Q: The target is the Co-chaperone DjlA N-terminal domain-containing protein from Bacteroidota: MGLFDKVFKSAPSGDEKFTQQESFAAVALAVAGADGSVSTQEWNSIVTYIRRLRIYDNFSGPAFDKLFDKLFSKLKKEGPGALVDAAKDGLGDDLKMTAFACAVDIALADGVLEDDEKDIINQLAEALAVDEKTAISIIEVMIIKNKC

The starting antibody Fv, numbered sequentially along each chain, is: VH: EVQLQESGPSLVKPSQTLSLTCSVTGDSLFGLSRSWIRKFPGNKLEYMGYIFFLGDTDYHPSLKSRISITRDTSKNQHYLQLSSVTTEDTATYYCANGSRGYWGEGTLVTVSA VL: DIVLTQSPATLSVTPGDSVSLSCRASQSIENDLHWYQQKSHESPRLLIKYESELLSGIPSRFSGSGSGTDFTLSINSVETEDFGMYFCQQDFSDFYTFGGGTKLEIK

Co-folded model of the target and the binder:
Amino acid sequence: MGLFDKVFKSAPSGDEKFTQQESFAAVALAVAGADGSVSTQEWNSIVTYIRRLRIYDNFSGPAFDKLFDKLFSKLKKEGPGALVDAAKDGLGDDLKMTAFACAVDIALADGVLEDDEKDIINQLAEALAVDEKTAISIIEVMIIKNKC
Amino acid sequence: EVQLQESGPSLVKPSQTLSLTCSVTGDSLFGLSRSWIRKFPGNKLEYMGYIFFLGDTDYHPSLKSRISITRDTSKNQHYLQLSSVTTEDTATYYCANGSRGYWGEGTLVTVSA
Amino acid sequence: DIVLTQSPATLSVTPGDSVSLSCRASQSIENDLHWYQQKSHESPRLLIKYESELLSGIPSRFSGSGSGTDFTLSINSVETEDFGMYFCQQDFSDFYTFGGGTKLEIK
Repeated sequence: MGLFDKVFKSAPSGDEKFTQQESFAAVALAVAGADGSVSTQEWNSIVTYIRRLRIYDNFSGPAFDKLFDKLFSKLKKEGPGALVDAAKDGLGDDLKMTAFACAVDIALADGVLEDDEKDIINQLAEALAVDEKTAISIIEVMIIKNKC
Repeated sequence: EVQLQESGPSLVKPSQTLSLTCSVTGDSLFGLSRSWIRKFPGNKLEYMGYIFFLGDTDYHPSLKSRISITRDTSKNQHYLQLSSVTTEDTATYYCANGSRGYWGEGTLVTVSA
Repeated sequence: DIVLTQSPATLSVTPGDSVSLSCRASQSIENDLHWYQQKSHESPRLLIKYESELLSGIPSRFSGSGSGTDFTLSINSVETEDFGMYFCQQDFSDFYTFGGGTKLEIK
């Protein structure tokens, strides 16, 4: 897998591994954009999380524009699963549970998990190595949180 | 797909405040920075400033004393106010969303007595 | 402020000619240089982002090159639809700036 990426797609100007900042935002956007569009509520949820995360403390507005320009382009061309695949190696272990929990919270922003969002959440749990018991617990808590 | 549209007066008197609204429809814009650009007679483009998705603003240094960019995310709108206008502010005003790709149609604003 | 200097101010050419438009930055902007086309009575249209990435739907006769301070937009075999204004724009700094433009006109 990785070796063949180097042979076939990893020319000297090939894709770099996602940073931690790119990976977290990619996970959030993958869930929000699971059906091909992002609602205002889902976008506001992403903004809310970004404002609170210390990994973005030194990001300027232009840096966020460039980050999301890259991620929206990938989402549009390759779909939300590609964002998850690109992000899985860029998250430190200490952020994997955080990213999963935030993704579930974002998916519940309008109170309902759509089938596309369920599929991406399942893919995300696998990619981030979140065990089934923990994933179910996080989902149950986020359903409780989003009741109102 | 995504459409941006400027609205506001086409004629403003010197010393008054120019106020414009940018409305976004199609709602595939993702709350990135919102900006205003103007094109003077003679085809010179000037980036006036923007408001970032976190709410902070940054303005062209020549305009800092007279410009305000604000937004209402619930209406998917952003606004330009340019105070103390002169005839040199006569231009076509464009709103934009994101770093580069989505521009409104532009609106000509003439400043004259 | 980062100043972008475009040259020449005007290019008069015959369809079929190949042209190069220059944009020079007052300091290094890495590859954060973008090219727009603006025809009469139209909004600017993004052609190339990040120095050399051609947008989908833009003809392959357009290409971009350069880095740092010196950038070039090339049009191989100009077509009648290509006449208009061309602007470079940088977003390396928080203050996005435009070049003064190059008018591509029929000879």

A: All structures and binding outcomes here are computed predictions, plausible but unmeasured.

Q: What happens to binding when the antibody carries heavy-chain D27L+S33R?

A: It probably stays level, so the start remains the incumbent. Heavy-chain R33 keeps the backbone hydrogen bond to target D65 and replaces serine's other hydrogen bond with a salt bridge and packing. Heavy-chain L27 only grazes target G36. Nearby leucines gain packing, but light-chain D91 loses its backbone bond to target K66, so gains and losses may cancel.

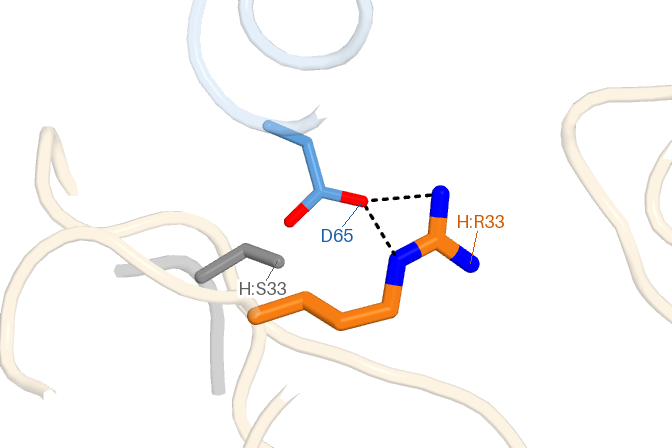
Heavy-chain S33R beside target D65, with the old side chain in gray, the new in orange and the target in blue. Here and below, any dashes link polar atoms that lie close in one sampled model; the description keeps to bonds found in a majority of the models.

Q: Good or bad for binding: heavy-chain L29Y?

A: Neither, by prediction, and the change is dropped. The leucine has no steady contact, whereas tyrosine rests against target V38 and F72 and hydrogen-bonds to the V38 backbone. These added contacts leave the level result unexplained.

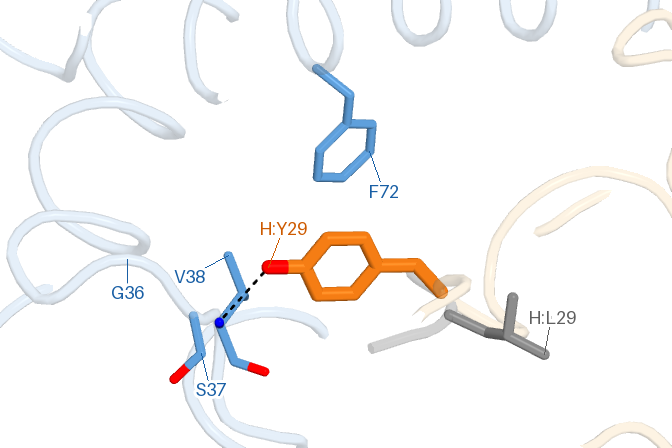
Heavy-chain L29Y with target G36, S37, V38 and F72.

Q: Rate heavy-chain L32F + light-chain D91Y+E94 in place of D94, that is, D94E: helps, hurts, or neutral?

A: It helps, in the prediction, and becomes the incumbent. Heavy-chain L32 lies against target W43 and F68; the larger phenylalanine spans target F68, D69 and F72, plausibly suiting that partly aromatic helix face. Light-chain Y91 trades a backbone bond to target K66 for packing and a hydrogen bond with target D65, while light-chain E94 lets go of target P62. No single change can take the credit.

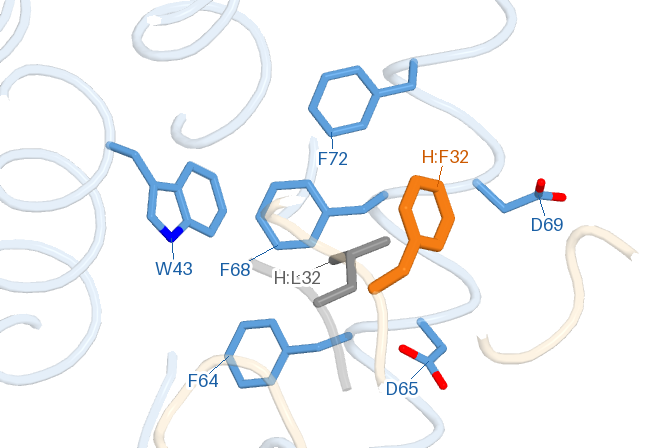
Heavy-chain L32F among target W43, F68, D69 and F72.

Q: Should I expect heavy-chain L54F to leave binding intact, or change it?

A: Expect a change for the worse, so leucine stays. It touches target I50, R51 and F64, with a backbone hydrogen bond to R51. Phenylalanine keeps all that and adds target V47, but heavy-chain F30 loses target V38, and heavy-chain F32 loses target F68 and D69. Extra bulk in one loop may unseat its neighbour.

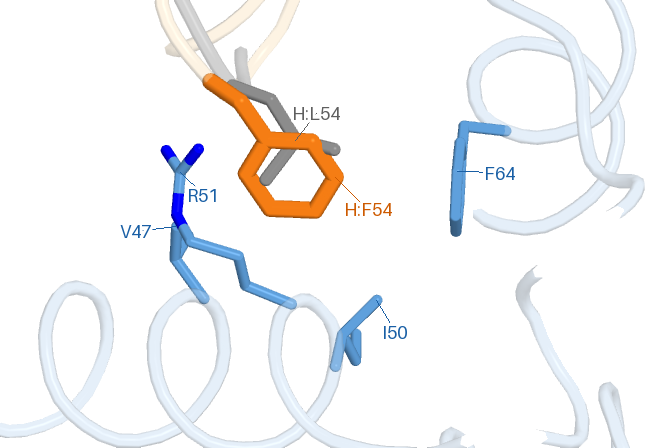
Heavy-chain L54F with target V47, I50, R51 and F64.

Q: What happens to binding with heavy-chain S99I?

A: It probably improves, and the change joins the incumbent. Serine in this CDR-H3 position only brushes target D69, while isoleucine nestles against target D65, K66 and D69. Charged residues have carbon stems too, and covering them may explain the gain. Heavy-chain R100 also picks up a hydrogen bond to target S73.

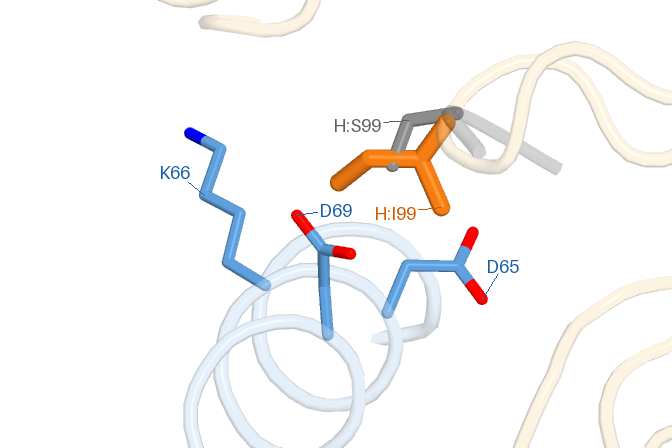
Heavy-chain S99I with target D65, K66 and D69.

Q: Good or bad for binding: heavy-chain S33T+F52L?

A: Good, as modelled, and both are carried forward. Heavy-chain T33 preserves serine's hydrogen bonds to target D65 and, with an extra methyl group, adds packing against target G61 and D65. Heavy-chain L52 keeps target F64 but releases G61, whose backbone now accepts hydrogen bonds from heavy-chain Y50 and light-chain Y96. Removing the ring may let the surfaces settle closer, though this round cannot separate the changes.

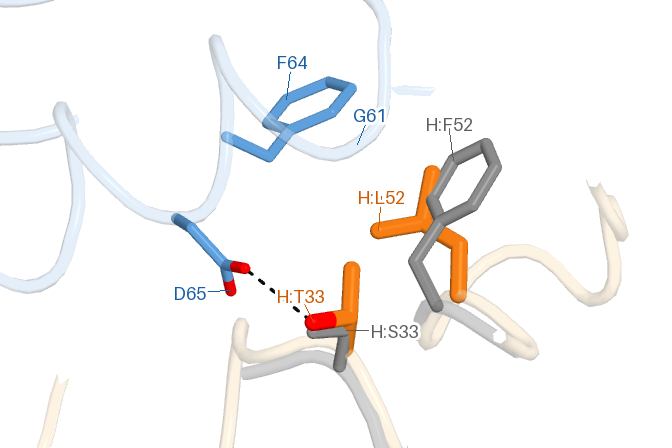
Heavy-chain S33T+F52L with target G61, F64 and D65.

Q: Does heavy-chain F30R+R100L help, hurt, or make no difference?

A: It is predicted to hurt badly, and the incumbent stands. Heavy-chain F30 covers the hydrophobic target residues V38 and W43, which arginine abandons for target F72. Heavy-chain R100 has a salt bridge to target D69 and a hydrogen bond to target S73, and a leucine side chain can make neither. Either loss could be responsible.

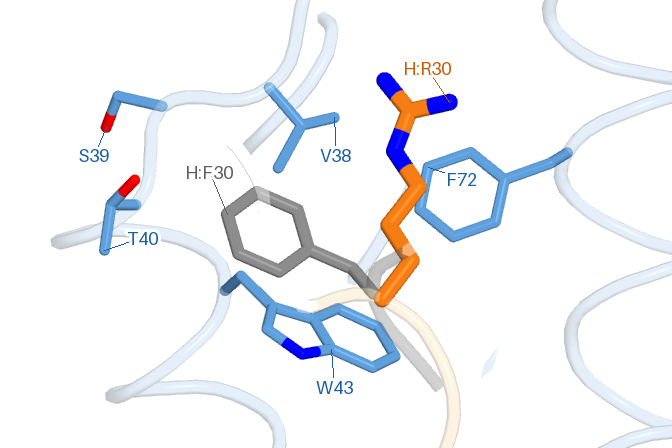
Heavy-chain F30R with target V38, W43 and F72.

Q: Should I expect heavy-chain L54V + light-chain S52M+Y96H to leave binding intact, or change it?

A: Predicted binding changes for the worse, so none is kept. The shorter heavy-chain V54 still touches target R51 but loses the backbone bond to it, along with target I50 and F64. Light-chain H96 retains target P62 without tyrosine's hydrogen bonds to target G61 and D65. Light-chain position 52 has no steady contact either way, so lost reach at the other sites is the likelier cause.

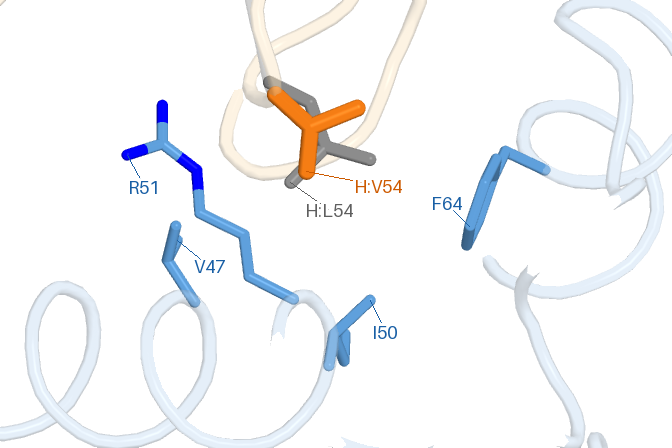
Heavy-chain L54V with target V47, I50, R51 and F64.

Q: What happens to binding when the antibody carries light-chain E94D?

A: It probably stays level, and glutamate remains. In the incumbent, light-chain E94 now lies against target S60 and P62, while the shorter aspartate only skims P62. That packing seems to matter little.

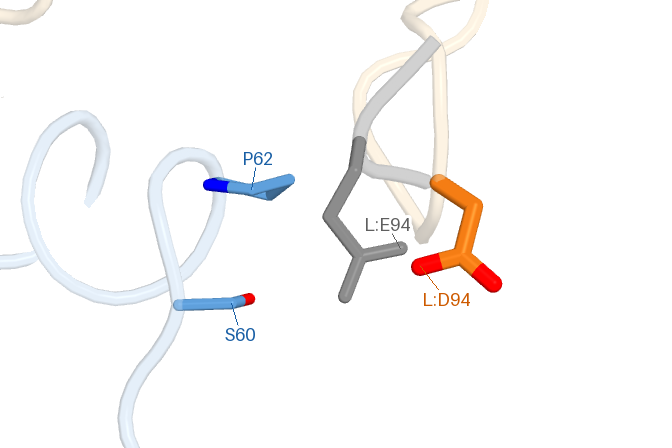
Light-chain E94D with target S60 and P62.

Q: Good or bad for binding: heavy-chain F53L?

A: Very bad, by prediction, so it is discarded. Heavy-chain F53 sits in a hydrophobic patch made of target W43, V47, I50, F64 and F68. Leucine reaches only W43 and V47. The antibody shifts, and heavy-chain F32 leaves target D65 and D69 for that patch. Hydrophobicity alone appears insufficient without the ring's size and shape.

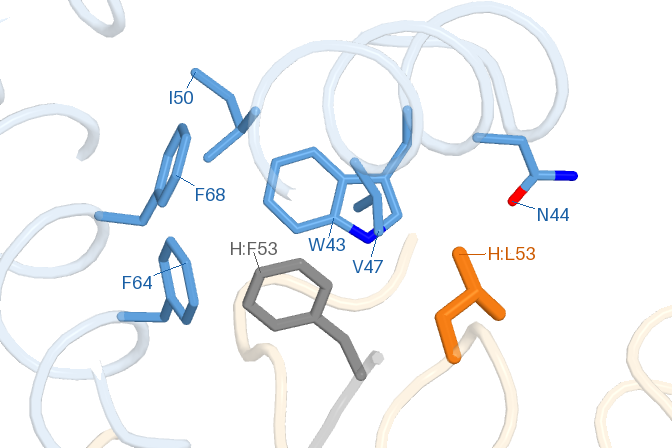
Heavy-chain F53L among target W43, V47, I50, F64 and F68.

Q: Rate heavy-chain F32H+L54V + light-chain K49Y: helps, hurts, or neutral?

A: It hurts computed binding severely, and the incumbent holds. The more polar heavy-chain H32 gives up target F68, D69 and F72, touching target F64 and making a backbone bond to target D65 instead. Heavy-chain V54 again keeps only its packing against target R51. Light-chain K49, a framework residue, has a salt bridge to target D69 that tyrosine loses. The antibody repositions, and the blame cannot be divided.

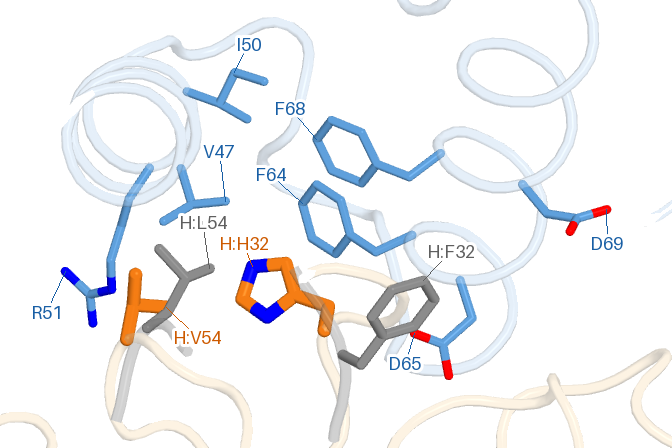
Heavy-chain F32H+L54V with target I50, R51, F64, D65, F68 and D69.

Q: Should I expect heavy-chain L29F+R100L to leave binding intact, or change it?

A: Expect a large change for the worse; neither is adopted. Heavy-chain position 29 has no lasting contact before or after, while heavy-chain L100 loses arginine's links to target D69 and S73. The pose moves, drawing heavy-chain F32 off target D65, D69 and F72. Both rounds containing heavy-chain R100L fare much worse, which points to the arginine without isolating it.

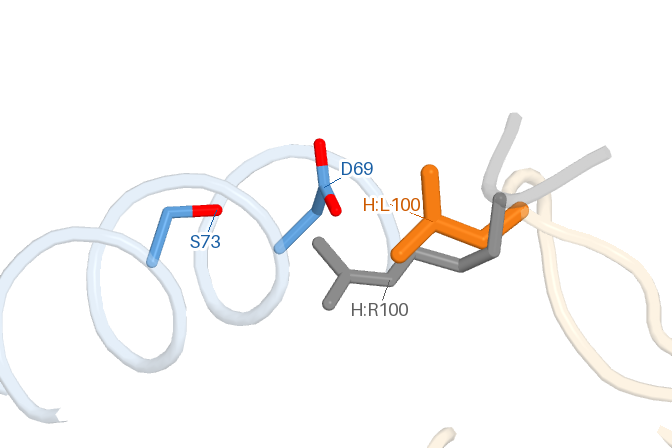
Heavy-chain R100L with target D69 and S73.

Q: What happens to binding with heavy-chain N97H?

A: It probably stays level, so asparagine remains. It hardly reaches target D65, and histidine makes no steady contact. Heavy-chain R100 loses its hydrogen bond to target S73 at no evident cost, suggesting that this bond is dispensable.

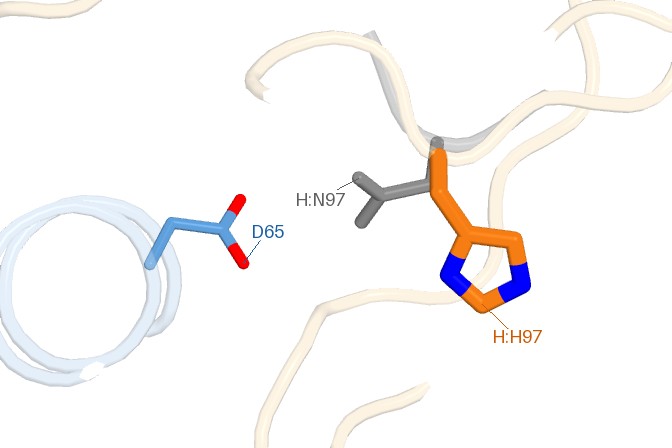
Heavy-chain N97H with target D65.

Q: Good or bad for binding: heavy-chain L52R + light-chain S52G+Y96W?

A: Very bad, as modelled, and the incumbent is unchanged. Heavy-chain R52 exchanges leucine's hydrophobic contact with target F64 for contact with target G61 and a hydrogen bond to the target F59 backbone. Light-chain W96 lacks tyrosine's hydroxyl and loses the bonds to target G61 and D65. Either could matter, while light-chain position 52 still has no steady contact.

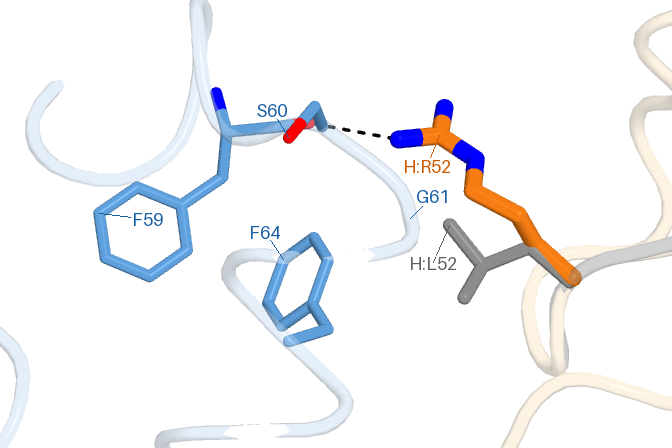
Heavy-chain L52R with target F59, S60, G61 and F64.

Q: Rate heavy-chain F53I + light-chain S52I: helps, hurts, or neutral?

A: It hurts predicted binding greatly, and both are dropped. Of the patch that phenylalanine covers, heavy-chain I53 retains only target W43. The antibody moves, heavy-chain L52 loses target F64, and heavy-chain L54 loses target I50 and its backbone bond to target R51. Light-chain I52 does not engage the target, so the missing ring is the likely cause, as with heavy-chain F53L.

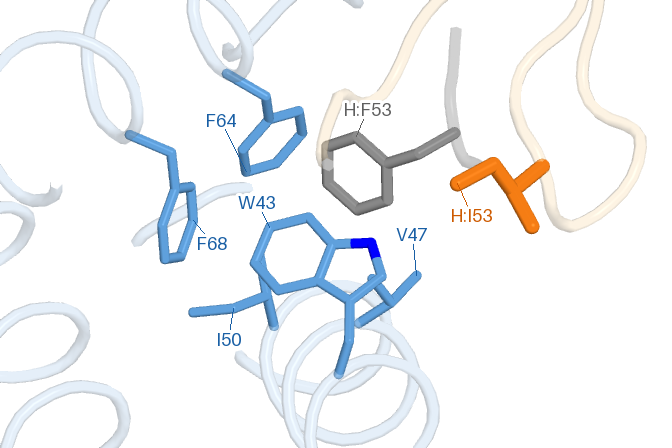
Heavy-chain F53I among target W43, V47, I50, F64 and F68.

Q: Which design comes out best?

A: The one with heavy-chain L32F+S33T+F52L+S99I + light-chain D91Y+D94E. It is predicted to bind far better than the start, with a confidently modelled interface.

Its sequence is: VH: EVQLQESGPSLVKPSQTLSLTCSVTGDSLFGFTRSWIRKFPGNKLEYMGYILFLGDTDYHPSLKSRISITRDTSKNQHYLQLSSVTTEDTATYYCANGIRGYWGEGTLVTVSA VL: DIVLTQSPATLSVTPGDSVSLSCRASQSIENDLHWYQQKSHESPRLLIKYESELLSGIPSRFSGSGSGTDFTLSINSVETEDFGMYFCQQYFSEFYTFGGGTKLEIK

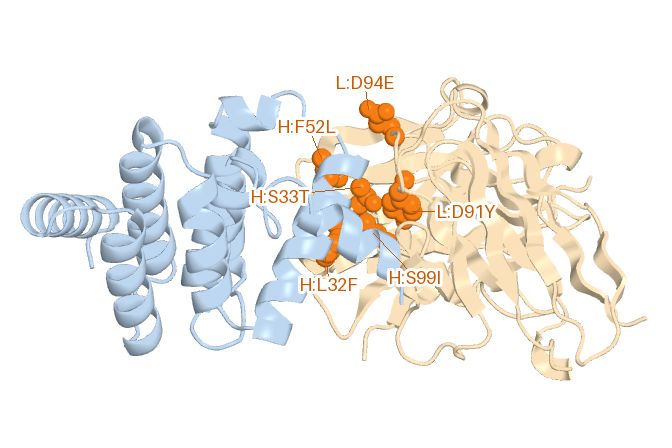
The whole final complex, with the target in pale blue, the antibody in pale orange and side chains that differ from the start as orange spheres.

Q: What does this target want from a binder?

A: The predictions favor closely fitted hydrophobic side chains on its helices. The clearest case is phenylalanine at heavy-chain 53, against target W43, V47, I50, F64 and F68. Leucines flank it at heavy-chain 52 and 54, and phenylalanines at heavy-chain 30 and 32 extend the cover to target V38 and F72.

Around target D65, K66 and D69, they favor packing from heavy-chain I99 alongside complementary polar groups. Heavy-chain T33 and light-chain Y96 offer hydroxyls to D65, heavy-chain R100 and light-chain K49 offer positive charge to D69, and light-chain D32 pairs with K66. Apart from I99, the support for these comes from contacts or combined changes.

They disfavor leucine or isoleucine at heavy-chain 53 and a bulky ring at heavy-chain 54. Less certainly, they argue against shortening heavy-chain L54, putting charged or polar residues at heavy-chain 30, 32 or 52, and giving up heavy-chain R100 or light-chain Y96. Extra contacts alone, as at heavy-chain 29, need not improve predicted binding.